Scientist: The target is a DUF5064 domain-containing protein from Pseudomonas. Its site spans strands and helices, with hydrophobic side chains alongside charged ones.

Target sequence: MFEPGHLHRAFSGVPGTPTGHVDVFYEVHHDAAEGTLMHFKVTGNLDGKDFTEEFDMHRDTAFNFASLIAKAVVKQGLPSAVSPIMRNHKEYDAMFEDIRKKLDAKSGEAVNLTNLEKDGL

Starting 71-residue minibinder: MTIEELEKVAENFGRNNPHLKDGVVDMKDFMRFVYEEGLVSRKTARKMLVLFILLFNPGSEEAKILLKAGN

The predicted pose of the binder on its target:
């Protein structure tokens, strides 16, 4: 299940699959010192074991992360019905597109290659 | 976990999920991305790897190892 800002996966514990769930929450944060960040919270339960992970990615890192996964999927060219592990492909695509939209909408500016080279030292 | 230990977990994940090997997800490139693009600590690198692995195979041994290790 996907909605903007939140990906949820539930697992029923069929053989080879854990029982439980995973939730990925993400939102844009603005920091006076660090600029635009994406905050991730990954929480869930797998086979009775709770977990929570939180971290930030700088805007460019988060954008490149979402683009890396989308590029990898396009390179395969396989429909989600062909790959058992890629069955949630459409929801993953939706999440990564939403991440890029949120980061791109907040920037509102064209990428300046000269500035990227200078900042990417 | 050390950076070297995280790299071993990522390499094992790629090896144990061969259906990803044909260029969709190269775990060496992912770890390079984590270090070079993210300018990240060991703690953040682990969390990014956890997110990646949970998206593609939450039932993997690598997921169990990383979540058990904690911070």
């Amino acid at each position: 299940m996907f909605e903007p800002g939140h990906l949820h996966r539930a697992f029923s514990g069929v053989p080879g699959t854990p029982t439980g769930h995973v939730d990925v929450f993400y939102e844009v944060h603005h920091d006076a010192a660090e600029g635009t960040l994406m905050h991730f919270k990954v929480t869930g339960n797998l086979d009775g074991k709770d977990f929570t992970e939180e971290f930030d990615m700088h805007r460019d890192t988060a954008f490149n992360f979402a683009s890396l996964i989308a590029k990898a999927v396009v390179k395969q060219g396989l429909p989600s019905a062909v790959s058992p592990i890629m069955r949630n492909h459409k929801e993953y695509d939706a999440m990564f597109e939403d991440i890029r939209k949120k980061l791109d909408a907040k920037s509102g500016e064209a990428v300046n290659l000269t500035n990227l080279e200078k900042d990417g030292l | 976990m050390t950076i070297e230990e995280l790299e071993k977990v990522a390499e094992n994940f790629g090896r144990n999920n061969p259906h990803l090997k044909d260029g969709v997800v190269d775990m060496k490139d992912f770890m390079r991305f984590v270090y070079e693009e993210g300018l990240v600590s060991r703690k953040t690198a682990r969390k990014m790897l956890v997110l990646f692995i949970l998206l593609f195979n939450p039932g993997s041994e690598e997921a169990k190892i990383l979540l058990k290790a904690g911070n």

Colleague: All structures and effects on binding here are computed predictions, not measurements. Each candidate mutates the working design, meaning the best binder so far.

Scientist: What happens with V24R in helix 2 and M48W in helix 3?

Colleague: They are expected to reduce affinity sharply. Binder V24 grazes target A72, V73 and Q76, while M48 rests on target F55 and M57. The mutant has no reliable placement. Tryptophan may crowd that patch, but either mutation could be responsible.

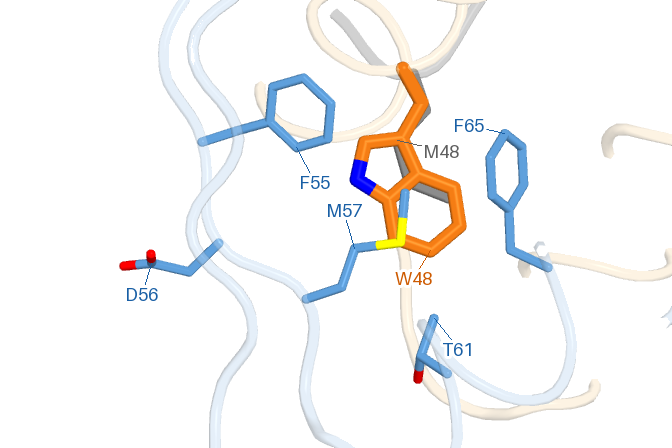
Binder M48W near target F55, M57 and F65, with the old side chain gray, the new orange and target residues blue. Only one of the repeated predictions is pictured each time, with dashes for its possible hydrogen bonds; the description keeps to bonds found in a majority of the models.

Scientist: And E37D in helix 2 with F52R in helix 3?

Colleague: Predicted affinity falls steeply, and the binding mode becomes uncertain. E37 hydrogen-bonds to target T61 and N64, and F52 contacts target I69. Aspartate shortens the reach, while arginine may bury a charge.

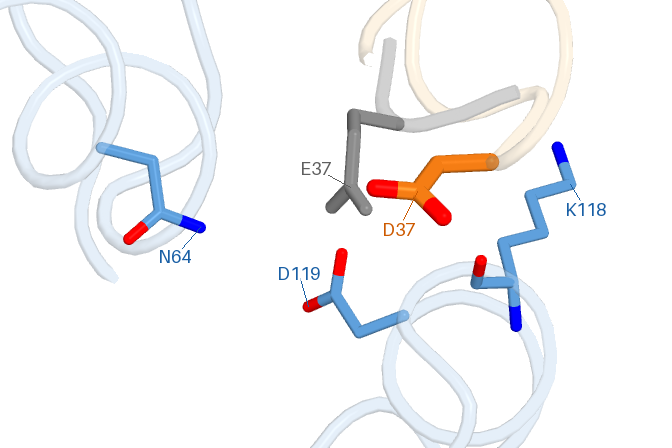
Binder E37D near target N64, K118 and D119.

Scientist: What about N17L in a loop and F33L in helix 2?

Colleague: Expect greatly reduced affinity, with no dependable pose. N17 has no lasting contact, whereas F33 lies against target T61, N64, F65 and L68. Leucine may cover that surface less well.

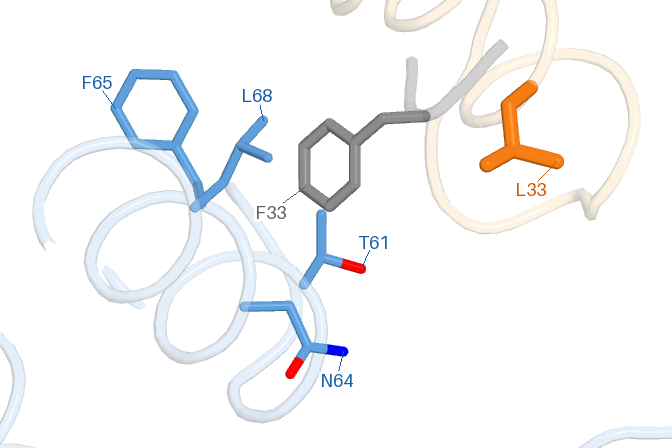
Binder F33L beside target T61, N64, F65 and L68.

Scientist: How do V24N, K47I and K68M fare, across helices 2 to 4?

Colleague: They are expected to reduce affinity greatly, leaving the pose unresolved. Binder V24 and K68 only skim the target, but K47 lies along target E53 and F55 and hydrogen-bonds to the E54 backbone. Isoleucine's side chain cannot donate such a bond.

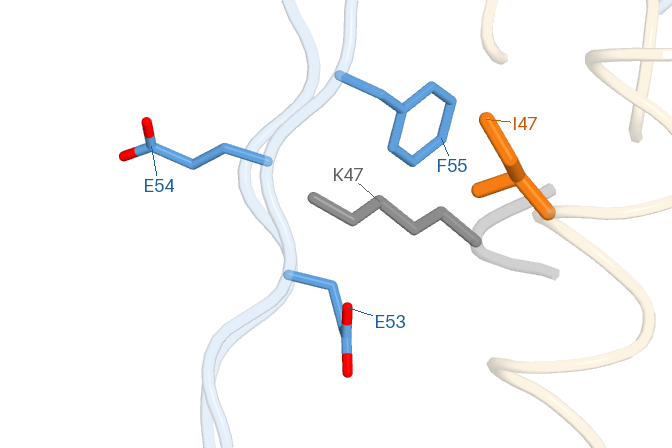
Binder K47I beside target E53, E54 and F55.

Scientist: What about E37H with the loop mutation P58F?

Colleague: Modelled affinity drops sharply, without a trustworthy complex. Histidine might disturb E37's hydrogen bonding, and phenylalanine may not fit where compact proline meets target F11 and L46.

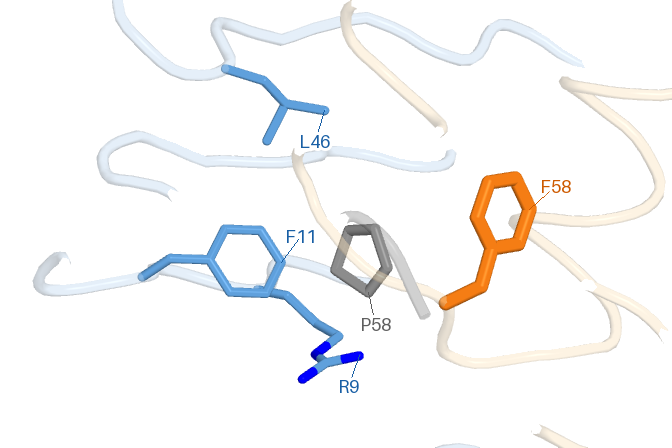
Binder P58F near target R9, F11 and L46.

Scientist: And the helix 3 neighbours R46N and K47Y?

Colleague: A large reduction in affinity is expected, and no clear pose emerges. R46 forms a salt bridge with target E53, which K47 also touches. Removing both positive charges probably suits that acidic strand poorly.

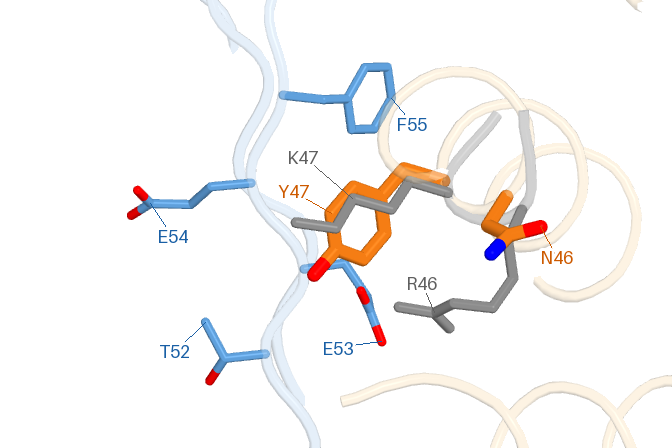
Binder R46N and K47Y beside target E53, E54 and F55.

Scientist: What do F30V in helix 2 and F56M in helix 3 do?

Colleague: Together they are expected to enhance affinity greatly, giving a new working design. Position 30 moves from target F65 to L68, and flexible M56 adds target A72 and V73 to the I69 contact. The binder shifts: D26 and M27 reach target L68, and M27 also meets F65, while binder F33 leaves target T61, N64 and F65. The benefit may lie in this repositioning.

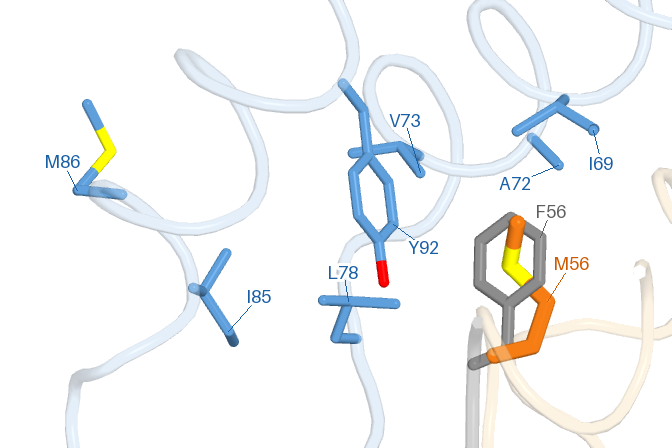
Binder F56M among target I69, A72, V73 and Y92.

Scientist: What about H19M in helix 2 and G59Y in a loop?

Colleague: Predicted affinity is much reduced. Both positions were peripheral; now M19 meets target L78, and Y59 meets target F11, T17 and P18. However, the binder shifts and D26 and M27 lose their packing, which may outweigh those additions.

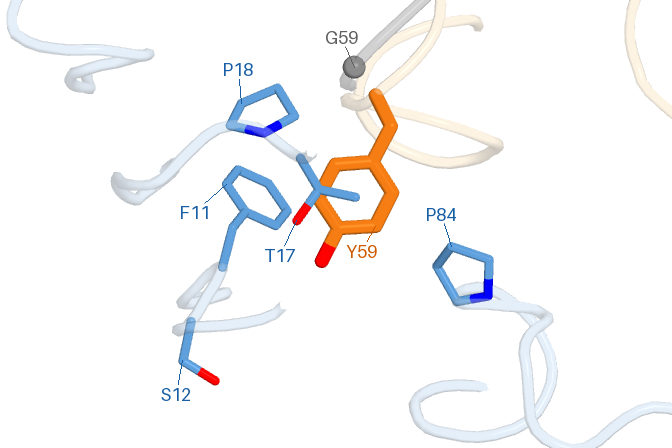
Binder G59Y near target F11, T17 and P18.

Scientist: And L39M in a loop with L67I in helix 4?

Colleague: This candidate is expected to reduce affinity substantially. M39 gives up leucine's faint contacts with target H58, T61 and D119, while I67 keeps target F51. Again the pose moves and binder M27 loses its packing, a possible cause.

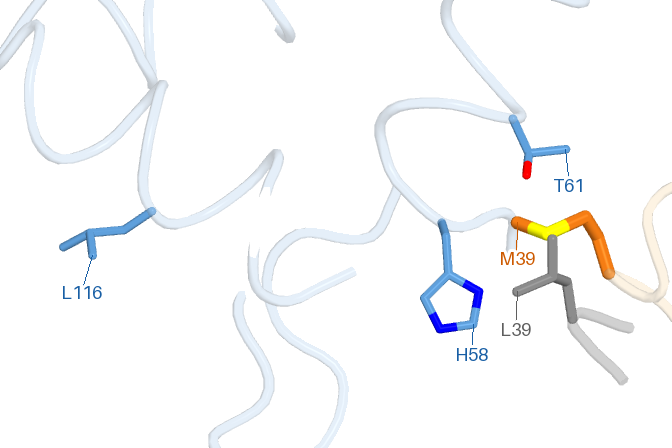
Binder L39M near target H58, T61 and L116.

Scientist: How about the loop mutations G38R and N57G?

Colleague: Expected affinity falls sharply, with no credible placement. Neither original residue consistently touches the target, so contacts don't explain this. Moving glycines around might alter the loops' shape.

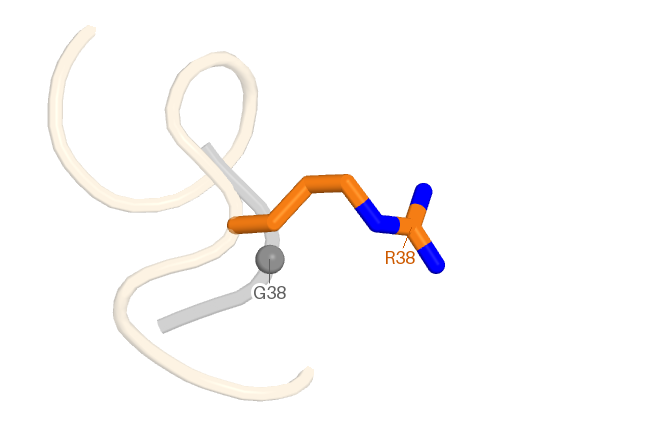
Binder G38R, with no target residue close enough to draw.

Scientist: What about G23F in helix 2 with M56I?

Colleague: The pair is expected to reduce affinity. F23 reaches target K71, A72 and K75, where glycine made little contact. I56 keeps target A72 but exchanges I69 and V73 for Q76, and binder V30 leaves target L68. Lost hydrophobic packing may be the cost.

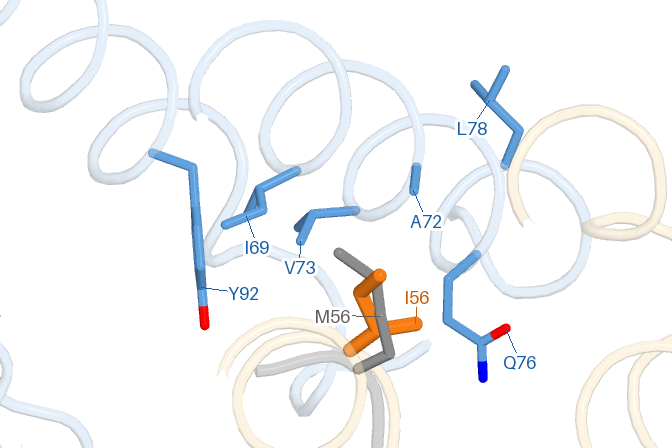
Binder M56I near target I69, A72, V73 and Q76.

Scientist: And V30F with V34A, both in helix 2?

Colleague: Enhanced affinity is expected, and this becomes the working design. The restored F30 covers target N64 and F65 as well as L68, while A34 drops valine's slight contact with target T61. Binder M56 loses target I69. Alanine may make room for the ring, though neither mutation is tested alone.

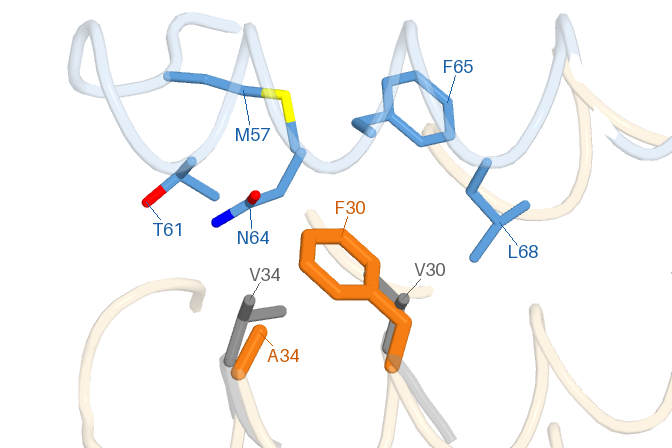
Binder V30F and V34A beside target T61, N64, F65 and L68.

Scientist: What follows from M48Q and M56D?

Colleague: They are expected to reduce affinity severely, and the pose is undetermined. M48 sits against target M57 and F65, and M56 against target A72 and V73. Polar replacements would probably shed water there without finding compensating partners.

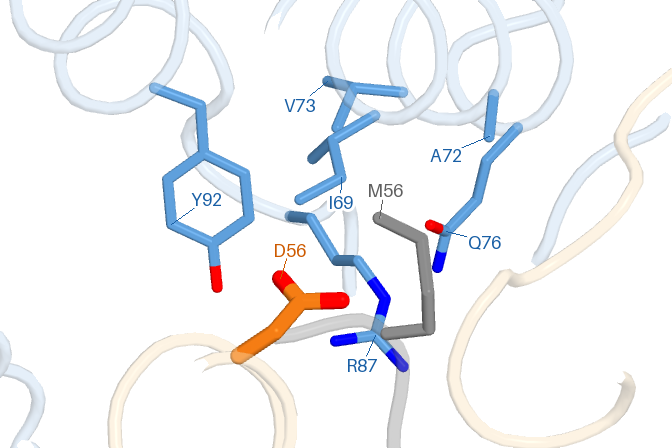
Binder M56D near target I69, A72 and V73.

Scientist: What about G23P with M56F?

Colleague: Predicted affinity is greatly reduced, with no reliable complex. Both original residues lie by target A72. Proline could distort helix 2, but this pairing cannot separate its effect from phenylalanine's.

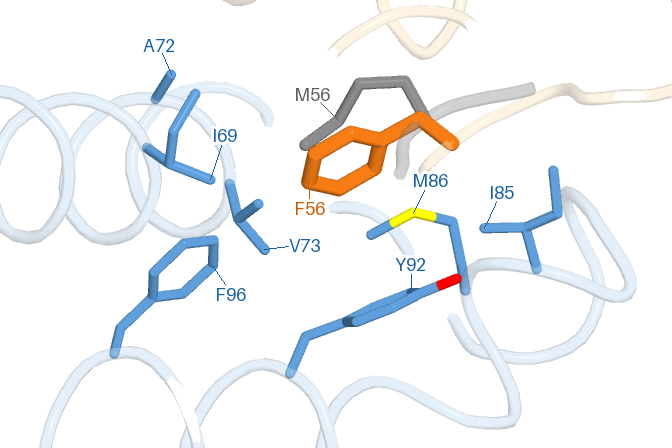
Binder M56F near target I69, A72, V73 and Y92.

Scientist: And M56F with G23S and M31I in helix 2?

Colleague: These are expected to enhance affinity, and all three join the working design. S23 settles against target A72, which glycine only brushed. F56 keeps target A72 and V73 and adds I69, Q76 and Y92. Position 31 still has no steady contact, and binder D26 and F52 leave target L68. Phenylalanine can evidently fit, which points to proline as the previous candidate's problem.

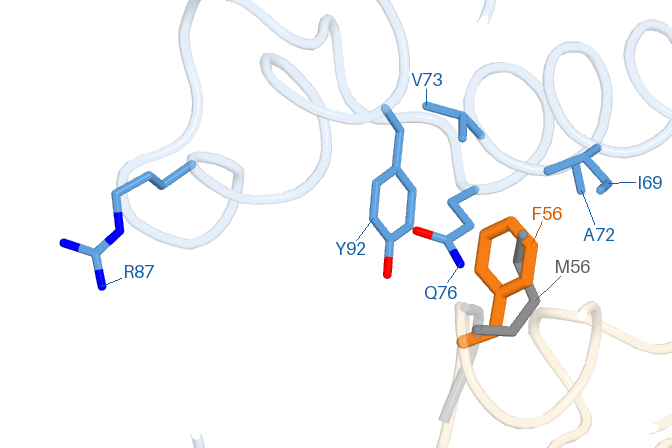
Binder M56F among target I69, A72, V73, Q76 and Y92.

Scientist: How do R46Y and M48K fare?

Colleague: A steep reduction in affinity is predicted. Y46 replaces the salt bridge to target E53 with a hydrogen bond. K48 touches target F55 instead of M57 and F65, and binder F30 also loses target F65. Charge seems ill suited to that hydrophobic patch.

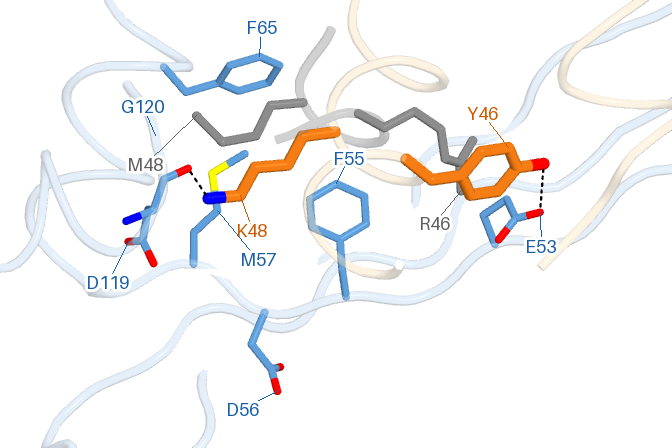
Binder R46Y and M48K near target E53, F55, M57 and F65.

Scientist: And the loop mutations V40H and P58E?

Colleague: They are expected to reduce affinity greatly. Where valine grazed target T61, H40 hydrogen-bonds to it and contacts target M57 and H58. Binder E58 keeps target F11 and forms a salt bridge with R9, but loses L46. The new polar contacts may not repay the loss of proline's rigidity and packing.

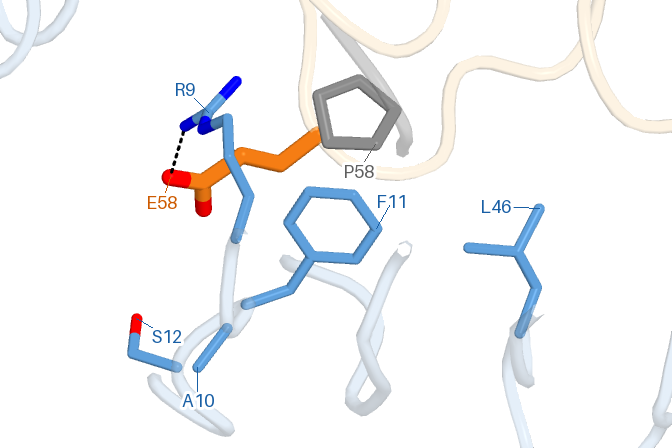
Binder P58E near target R9, F11 and L46.

Scientist: Which design is best overall?

Colleague: The working design carrying G23S, M31I and V34A: MTIEELEKVAENFGRNNPHLKDSVVDMKDFIRFAYEEGLVSRKTARKMLVLFILLFNPGSEEAKILLKAGN

Its interface is confidently modelled, and its expected affinity is far above the starting design's. Positions 30 and 56 have both returned to phenylalanine, now with broader contacts.

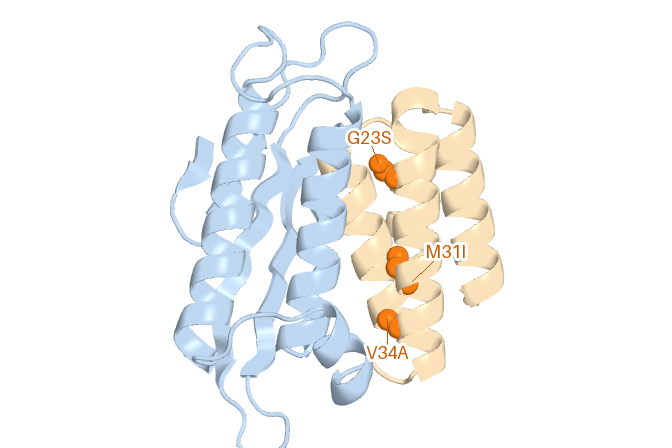
The whole final complex, with the target pale blue, the binder pale orange and side chains differing from the start as orange spheres.

Scientist: So what does this target want from a binder?

Colleague: The predictions favor a hydrophobic centre. Aromatic F30 covers target T61, N64, F65 and L68, while aromatic F56 covers target I69, A72, V73 and Y92. Binder M27, M48 and L51 converge on target F65, with L51 also reaching target V24, F40 and V42. Binder L54 and L67 meet target F51, and L55 makes backbone hydrogen bonds with target R9 and Y92.

Around that centre, they favor complementary charges: binder R46 and K47 by target E53, and binder D26 by target K71 and K75. Small residues at binder positions 23 and 34 and proline at 58 complete the fit.

They disfavor charges at binder positions 48, 52 and 56, proline at 23, and peripheral contacts gained at the expense of central packing. Because every candidate combines mutations, these individual preferences remain inferences.